The target was uroporphyrin-III C-methyltransferase from Bacteroidales, possibly a single domain of it.

Target sequence: MKIQIKIKRVYDEPSESDGLRVLVDKFWPRGVKKIDLPYDIWAKGIVPSDVLRQTFHKDIPTRFDEFAKQYAQELRKSEGFHSFIQDLKTRNTDTLTLLYASRFPKTNHALVLQKEIERVLK

Starting nanobody, numbered sequentially along the chain: QVQLVESGGGLVQAGGSLRLACIASGRTFSIPAMAWFRQAPGKEREFVAAIFWANGNTYYGESVKGRFTISRDNAKNTVYLQMNRLKPEDTAVYFCAATNIFSNKVSDEDLYLFWGQGTQVTVSS

Computed backbone of the complex, before any changes:
Amino acid sequence: MKIQIKIKRVYDEPSESDGLRVLVDKFWPRGVKKIDLPYDIWAKGIVPSDVLRQTFHKDIPTRFDEFAKQYAQELRKSEGFHSFIQDLKTRNTDTLTLLYASRFPKTNHALVLQKEIERVLK
Amino acid sequence: QVQLVESGGGLVQAGGSLRLACIASGRTFSIPAMAWFRQAPGKEREFVAAIFWANGNTYYGESVKGRFTISRDNAKNTVYLQMNRLKPEDTAVYFCAATNIFSNKVSDEDLYLFWGQGTQVTVSS
């Protein structure tokens, strides 16, 4: 079964076409009440590590290529990521939407996660 | 929102066995892990066992390893705790817990967002 992997900001309108909605930020998004964010899973076990975040110090948009390479390497050796993929395969869902708070739509960690999930599920 | 209902508690003699069940309802589709905790009178709540829903991996508190077994029935949205060779010190209220947070920190009480009301287990000498 092929699963479509989408990314979407937490501030964008929810859609029934989002399928399984998974929050992929370490901290709860600023300015969003928990009752106001429709999400299914908060995947804290697959977010960038504390070490990786410290290394880039909020400089992800500027140094995205470096960040993306290191985060992908983290995911490939991560037991949490492997378990998340196993979990995803057991679900009867056509679409996974990764929810993120970053204001940078082309240089955020959800893009890296999207590509790694797509790579493993091919 | 997830609701959890425990059953199977009761009075049993030391050396005996009990099987607890926890039935989940509501948005159970999104639950990556479920667990059992217990609280004896005058003591803090203690981790007993956890199970990852998808791969079935289990984790146990040190005091119950080898005696208790956690298992699941995905079709019934039910988690079981088989308790063998019960001791008086196993006497406690047993709580079922669940989380929609995907994390490896399954023994951490703060991971679990949804809790049952508990079922009493009493082990007599």
């Amino acid at each position: 079964m092929k699963i479509q992997i989408k990314i979407k900001r937490v501030y964008d309108e929810p859609s029934e076409s989002d399928g399984l909605r998974v929050l992929v930020d370490k901290f709860w998004p600023r300015g969003v009440k928990k009752i106001d964010l429709p999400y299914d899973i908060w995947a804290k076990g697959i977010v960038p590590s504390d070490v990786l975040r410290q290394t880039f110090h909020k400089d992800i948009p500027t140094r995205f290529d470096e960040f993306a390479k290191q985060y992908a390497q983290e995911l490939r050796k991560s037991e949490g990521f492997h378990s998340f993929i196993q979990d995803l395969k057991t679900r009867n869902t056509d679409t996974l939407t990764l929810l993120y708070a970053s204001r940078f739509p082309k240089t955020n960690h959800a893009l890296v996660l999207q590509k790694e999930i797509e790579r493993v599920l091919k | 929102q997830v609701q959890l209902v425990e059953s199977g508690g009761g009075l049993v003699q030391a050396g005996g066995s009990l099987r607890l069940a926890c039935i989940a309802s509501g948005r159970t589709f999104s639950i990556p892990a479920m667990a059992w905790f217990r609280q004896a009178p005058g003591k803090e709540r203690e981790f007993v066992a956890a199970i990852f829903w998808a791969n079935g991996n289990t984790y146990y508190g040190e005091s119950v390893k080898g005696r208790f077994t956690i298992s699941r029935d995905n079709a019934k949205n039910t988690v079981y705790l088989q308790m063998n060779r019960l001791k008086p010190e196993d006497t406690a209220v047993y709580f079922c817990a669940a989380t929609n947070i995907f994390s490896n920190k399954v023994s951490d009480e703060d991971l679990y967002l949804f809790w049952g009301q508990g079922t009493q287990v009493t082990v007599s000498s």

All structures and outcomes here were computed, and none was measured in an assay.

## Mutant 1: N100M

N100M, in the binder's CDR3, came out far behind the starting design in the prediction. N100 had hydrogen-bonded to the backbone of target D40 and made a backbone-to-backbone hydrogen bond with target W42. The mutant could not be placed confidently on the target. Methionine lacks asparagine's amide, so the site may need a polar side chain of the right reach.

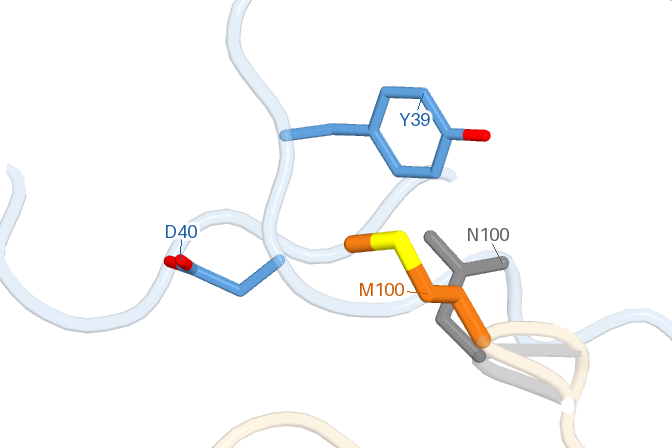
N100M near target Y39 and D40, with the old side chain gray, the new one orange and target residues blue. Throughout, dashed lines are the polar contacts of just the one model drawn; the text goes by what most predictions agree on, which may be fewer bonds.

## Mutant 2: F29S and N55D

Together, F29S in CDR1 and N55D in CDR2 ranked worse than the current lead, still the starting design. Serine kept the backbone hydrogen bond to target R91 but lost phenylalanine's packing against target L20. N55 had grazed target S83 and Q86, while D55 grazed only S83. Placing a negative charge near target D87 may have hurt, but the two effects could not be separated.

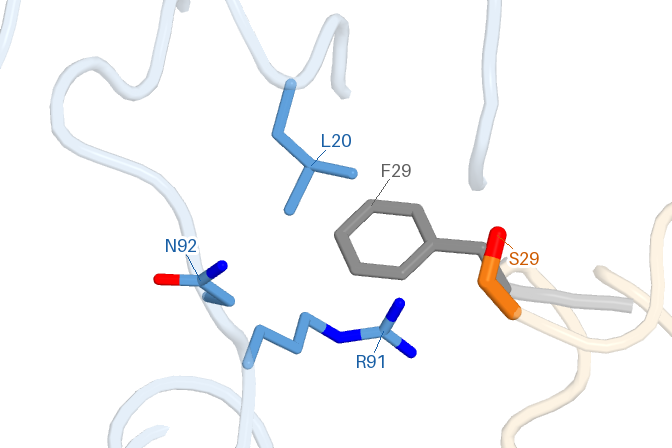
F29S with target L20, R91 and N92.

## Mutant 3: I31V

I31V in CDR1 left the prediction about level, and was not kept. Both side chains only brushed target R91. The backbone hydrogen bond to R91 passed from binder F29 to S30, which stopped resting against target D40. The loop apparently tolerated small rearrangements.

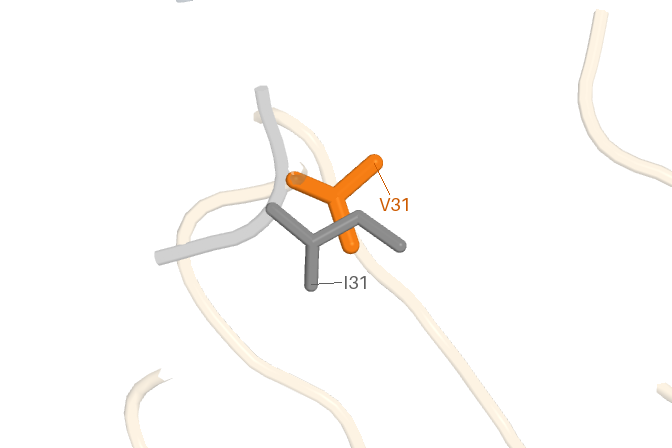
I31V, with no target residue close enough to be drawn.

## Mutant 4: N55T

N55T outperformed the starting design in silico and became the current lead. Where asparagine had skimmed target S83 and Q86, threonine settled against Q86. Its compact, uncharged side chain carries a methyl group, which plausibly suited the surface of this helix.

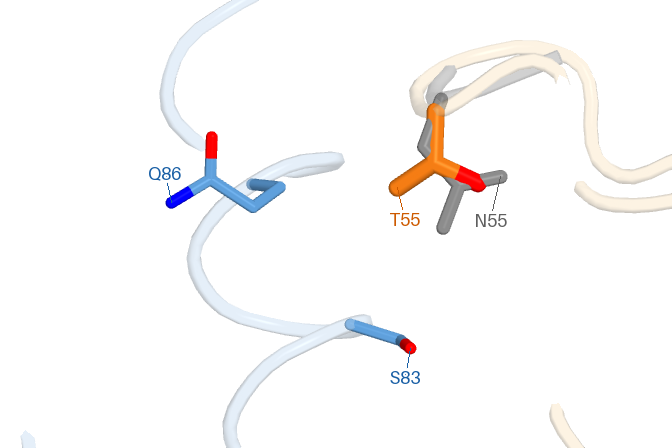
N55T with target S83 and Q86.

## Mutant 5: S30R and N57S

The pair S30R and N57S was predicted to destabilize the complex relative to the current lead. Binder S30 had lain against target D40. Arginine instead hydrogen-bonded to target T90 and made a backbone hydrogen bond with target R91, but brought its positive charge close to that of R91. Repulsion may have outweighed the new bonds, although N57S in CDR2, which engaged the target neither before nor after, was not tested separately.

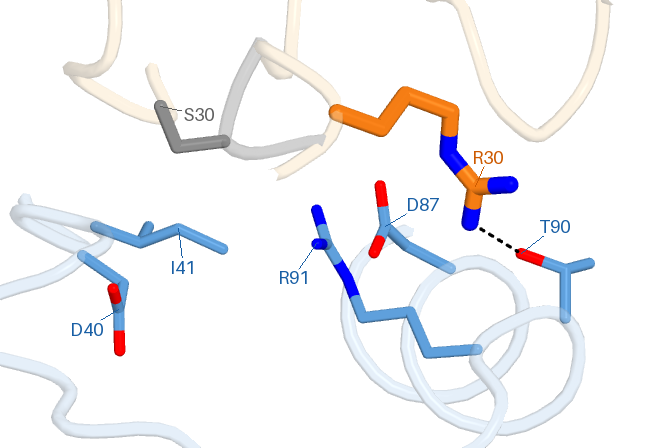
S30R with target D40, I41, D87, T90 and R91.

## Mutant 6: R27S, N57Y and I101R

With R27S, N57Y and I101R, the nanobody was far less likely to bind, by the model. No reliable binding geometry emerged. R27 in CDR1 had formed a salt bridge with target D40, I101 in CDR3 had nestled against target W42 and K44, and N57 had had no lasting partner. Removing a salt bridge and putting arginine beside a lysine were both plausible costs, but neither was isolated.

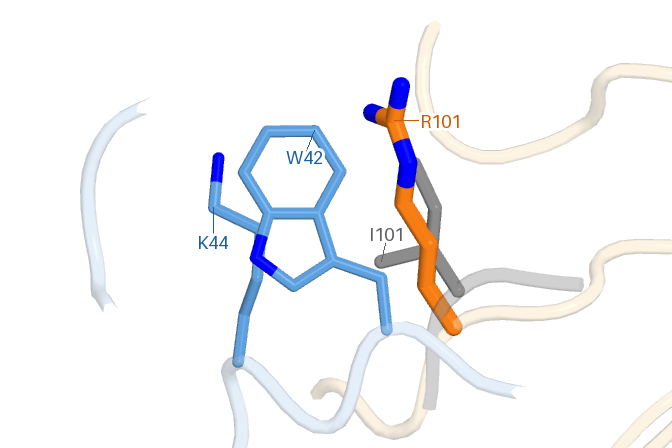
I101R with target W42 and K44.

## Mutant 7: F102I

F102I in CDR3 ranked far worse than the current lead. F102 had made backbone-to-backbone hydrogen bonds with target W42, K44 and G45, while packing against A43, S83 and F84. Isoleucine retained F84 and reached I41, but lost A43, S83 and the bond to K44. A flat aromatic ring probably spanned the space between the target's loop and helix better than a shorter, branched side chain.

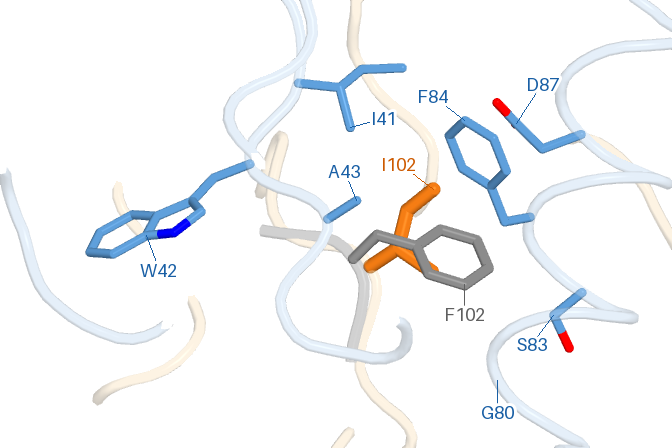
F102I with target residues including I41, W42, A43, S83 and F84.

## Mutant 8: N104T

The prediction hardly moved with N104T in CDR3, and the current lead stayed. Asparagine had made no consistent contact, and threonine merely grazed target G80, seemingly too little to matter.

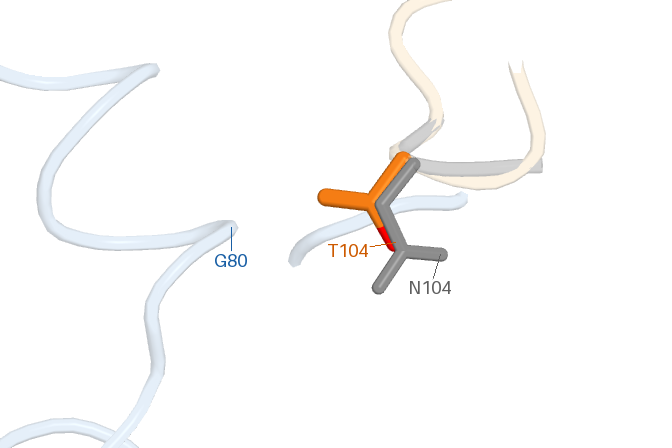
N104T with target G80.

## Mutant 9: A54I

A54I in CDR2 underperformed by a wide margin in silico. Both residues sat against target D87, so the extra bulk gained no new partner. Elsewhere, binder N100 lost its hydrogen bond to the backbone of target D40. Isoleucine's branching next to the backbone may have fitted poorly, but the contacts did not fully explain so large a drop.

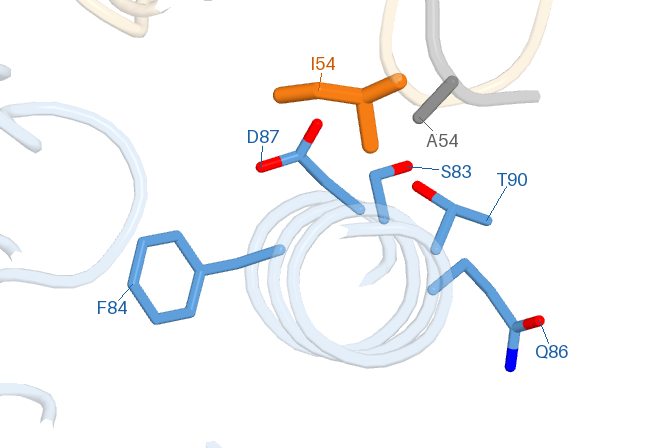
A54I with target S83, F84, Q86, D87 and T90.

## Mutant 10: R27G

R27G was predicted to destabilize the complex greatly. The salt bridge to target D40 disappeared, and binder S30 also came away from D40. Glycine removes the charge and loosens the backbone, and either effect could have unsettled CDR1.

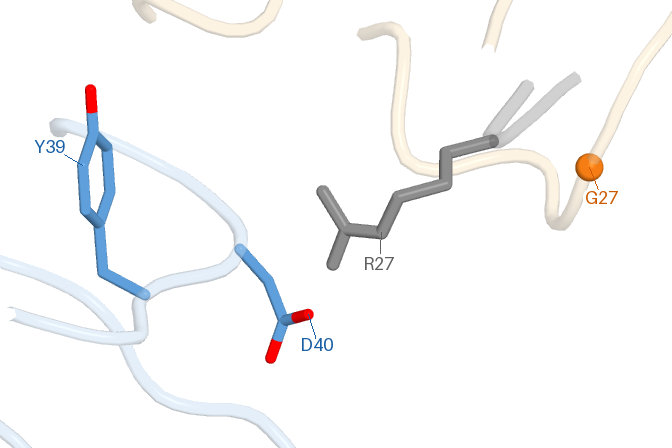
R27G with target Y39 and D40.

## Mutant 11: K105A

K105A in CDR3 ranked about even with the current lead and was not carried forward. Neither residue held a contact with the target, which fitted the lack of change.

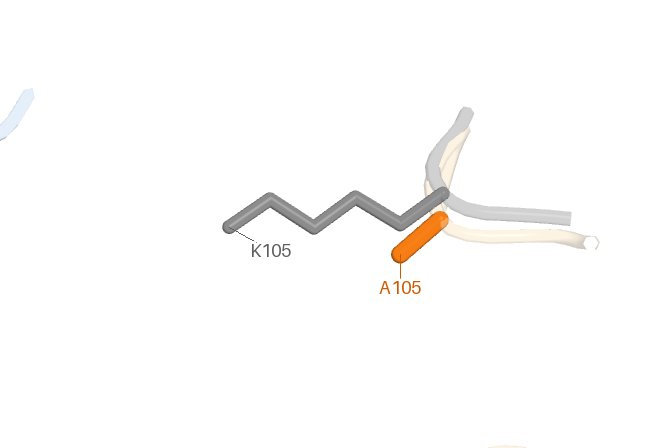
K105A, with no target residue near enough to be drawn.

## Mutant 12: R27N, P32I and F102W

The combination of R27N, P32I and F102W came out behind in the prediction. In CDR1, N27 lost the salt bridge to target D40, and I32 leaned on target I41 where proline had skimmed D87 and R91. W102 preserved phenylalanine's contacts, added packing against target D87 and hydrogen-bonded to the backbone of G80. Tryptophan thus appeared to fit, and the missing salt bridge may have masked any benefit.

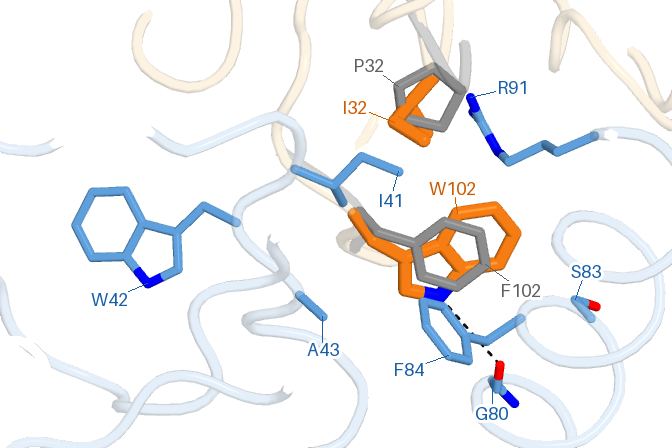
F102W and P32I with target residues including I41, W42, G80, S83, F84 and R91.

## Mutant 13: P32Y and N100Q

P32Y with N100Q ranked far below the current lead. Y32 pressed against target I41 and D87. Q100 kept asparagine's hydrogen bonds, and added packing and a hydrogen bond to the backbone at target Y39. However, binder F102 shifted onto target G45 and off S83 and F84. Either larger residue might have dislodged that ring, a loss the added contacts apparently could not repay.

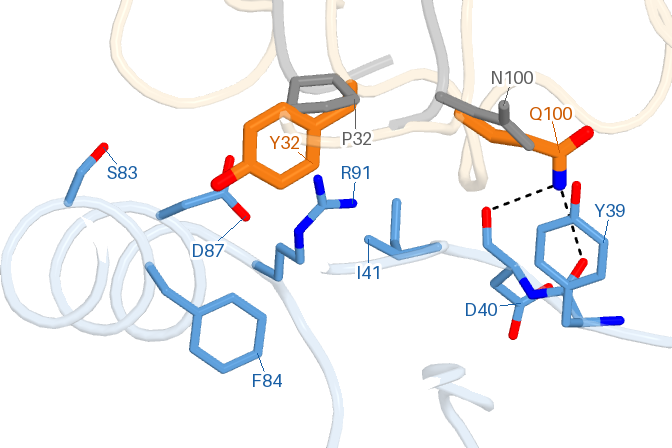
N100Q and P32Y with target residues including Y39, D40, I41, S83, F84 and D87.

## Mutant 14: W53L, A54F and L113A

The substitutions W53L, A54F and L113A were predicted to stabilize the complex, and all three entered the current lead. Binder positions 53 (CDR2) and 113 (CDR3) had no persistent target contact in either form. F54 kept the packing against target D87, extended it to R91 and made a backbone hydrogen bond with T90. A flat ring can lie along an arginine side chain, making F54 a plausible but unproven source of the gain. Binder N100 again lost its bond to target D40, so that loss alone was unlikely to explain the A54I result.

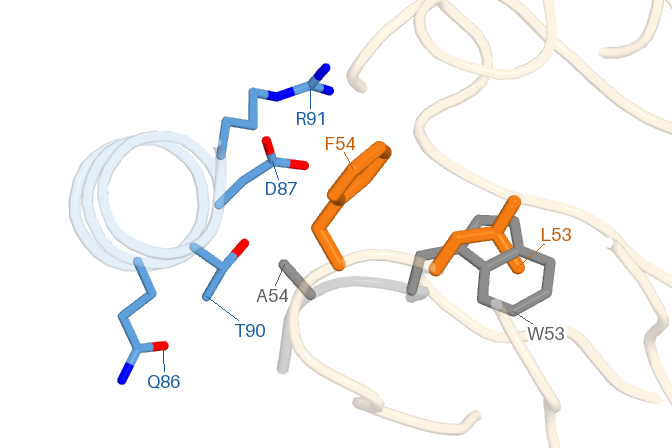
A54F and W53L with target Q86, D87, T90 and R91.

## Mutant 15: F29S

Tried alone, F29S came out ahead in the prediction and joined the current lead. F29 had rested on target L20 and D40, with a backbone hydrogen bond to R91. Serine only brushed R91, and binder S30 took over the bond. The lost packing did not explain the gain, though a smaller residue may have let CDR1 settle. The earlier setback with F29S could therefore have reflected N55D or the different CDR2 sequence.

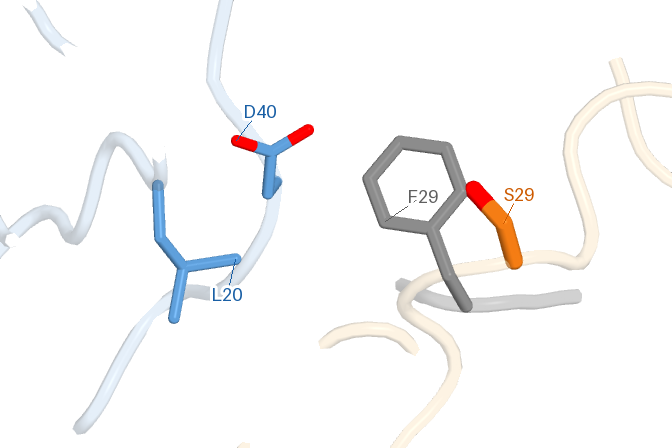
F29S with target L20 and D40.

## Mutant 16: S103T and N104T

S103T with N104T was more likely to bind than the current lead, by the model, and both were kept. Binder position 103 grazed target G45 before and after. T104 packed against target E79, where asparagine had only skimmed E79 and G80. Since N104T had been neutral in an earlier design, the gain may have depended on T103 or on the intervening substitutions.

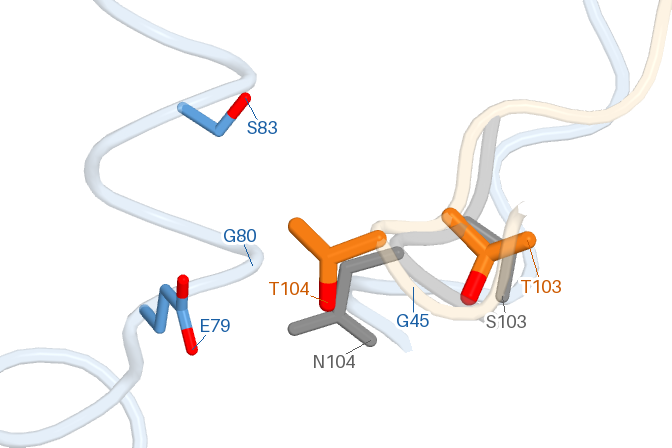
N104T and S103T with target G45, E79, G80 and S83.

## The resulting design

This last mutant was the best overall, ranking far better than the start, with a confidently predicted interface. It carried F29S, W53L, A54F, N55T, S103T, N104T and L113A.

Final sequence: QVQLVESGGGLVQAGGSLRLACIASGRTSSIPAMAWFRQAPGKEREFVAAIFLFTGNTYYGESVKGRFTISRDNAKNTVYLQMNRLKPEDTAVYFCAATNIFTTKVSDEDLYAFWGQGTQVTVSS

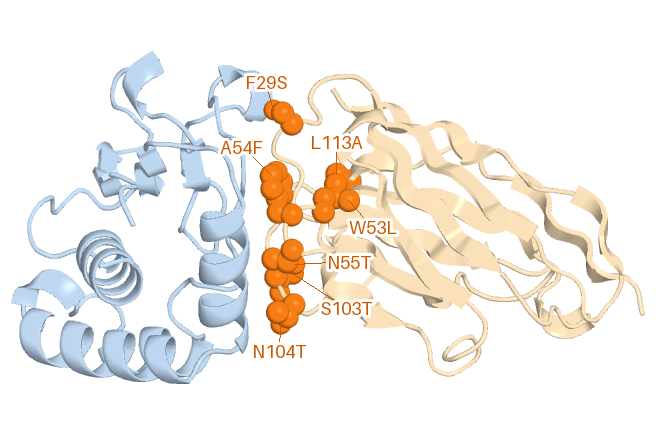
The whole final complex, with the target pale blue, the binder pale orange and side chains that differ from the start as orange spheres.

## What this target wants

The predictions favored a CDR3 that pairs its backbone with target W42, K44 and G45. That meant a short polar asparagine at binder position 100, finally hydrogen-bonded to target Y39, and hydrophobic I101 against target W42 and K44. They also favored an aromatic ring at 102, seated on target A43, S83, F84 and D87.

Along the target's helix, the best design placed aromatic F54 against D87, T90 and R91, compact T55 against Q86 and D87, and T104 against E79. In CDR1, the model preferred serines at 29 and 30, with S30 contacting target D40 and R91. Binder R27 seemed worth keeping, since every mutant replacing it fell behind, although its salt bridge was not among the final contacts.

The predictions argued against methionine at binder position 100 and isoleucine at 54 or 102. More tentatively, they disfavored enlarging 32 or 100 and placing like charges beside target K44, D87 or R91. Extra contacts did not help when the ring at 102 came off the helix.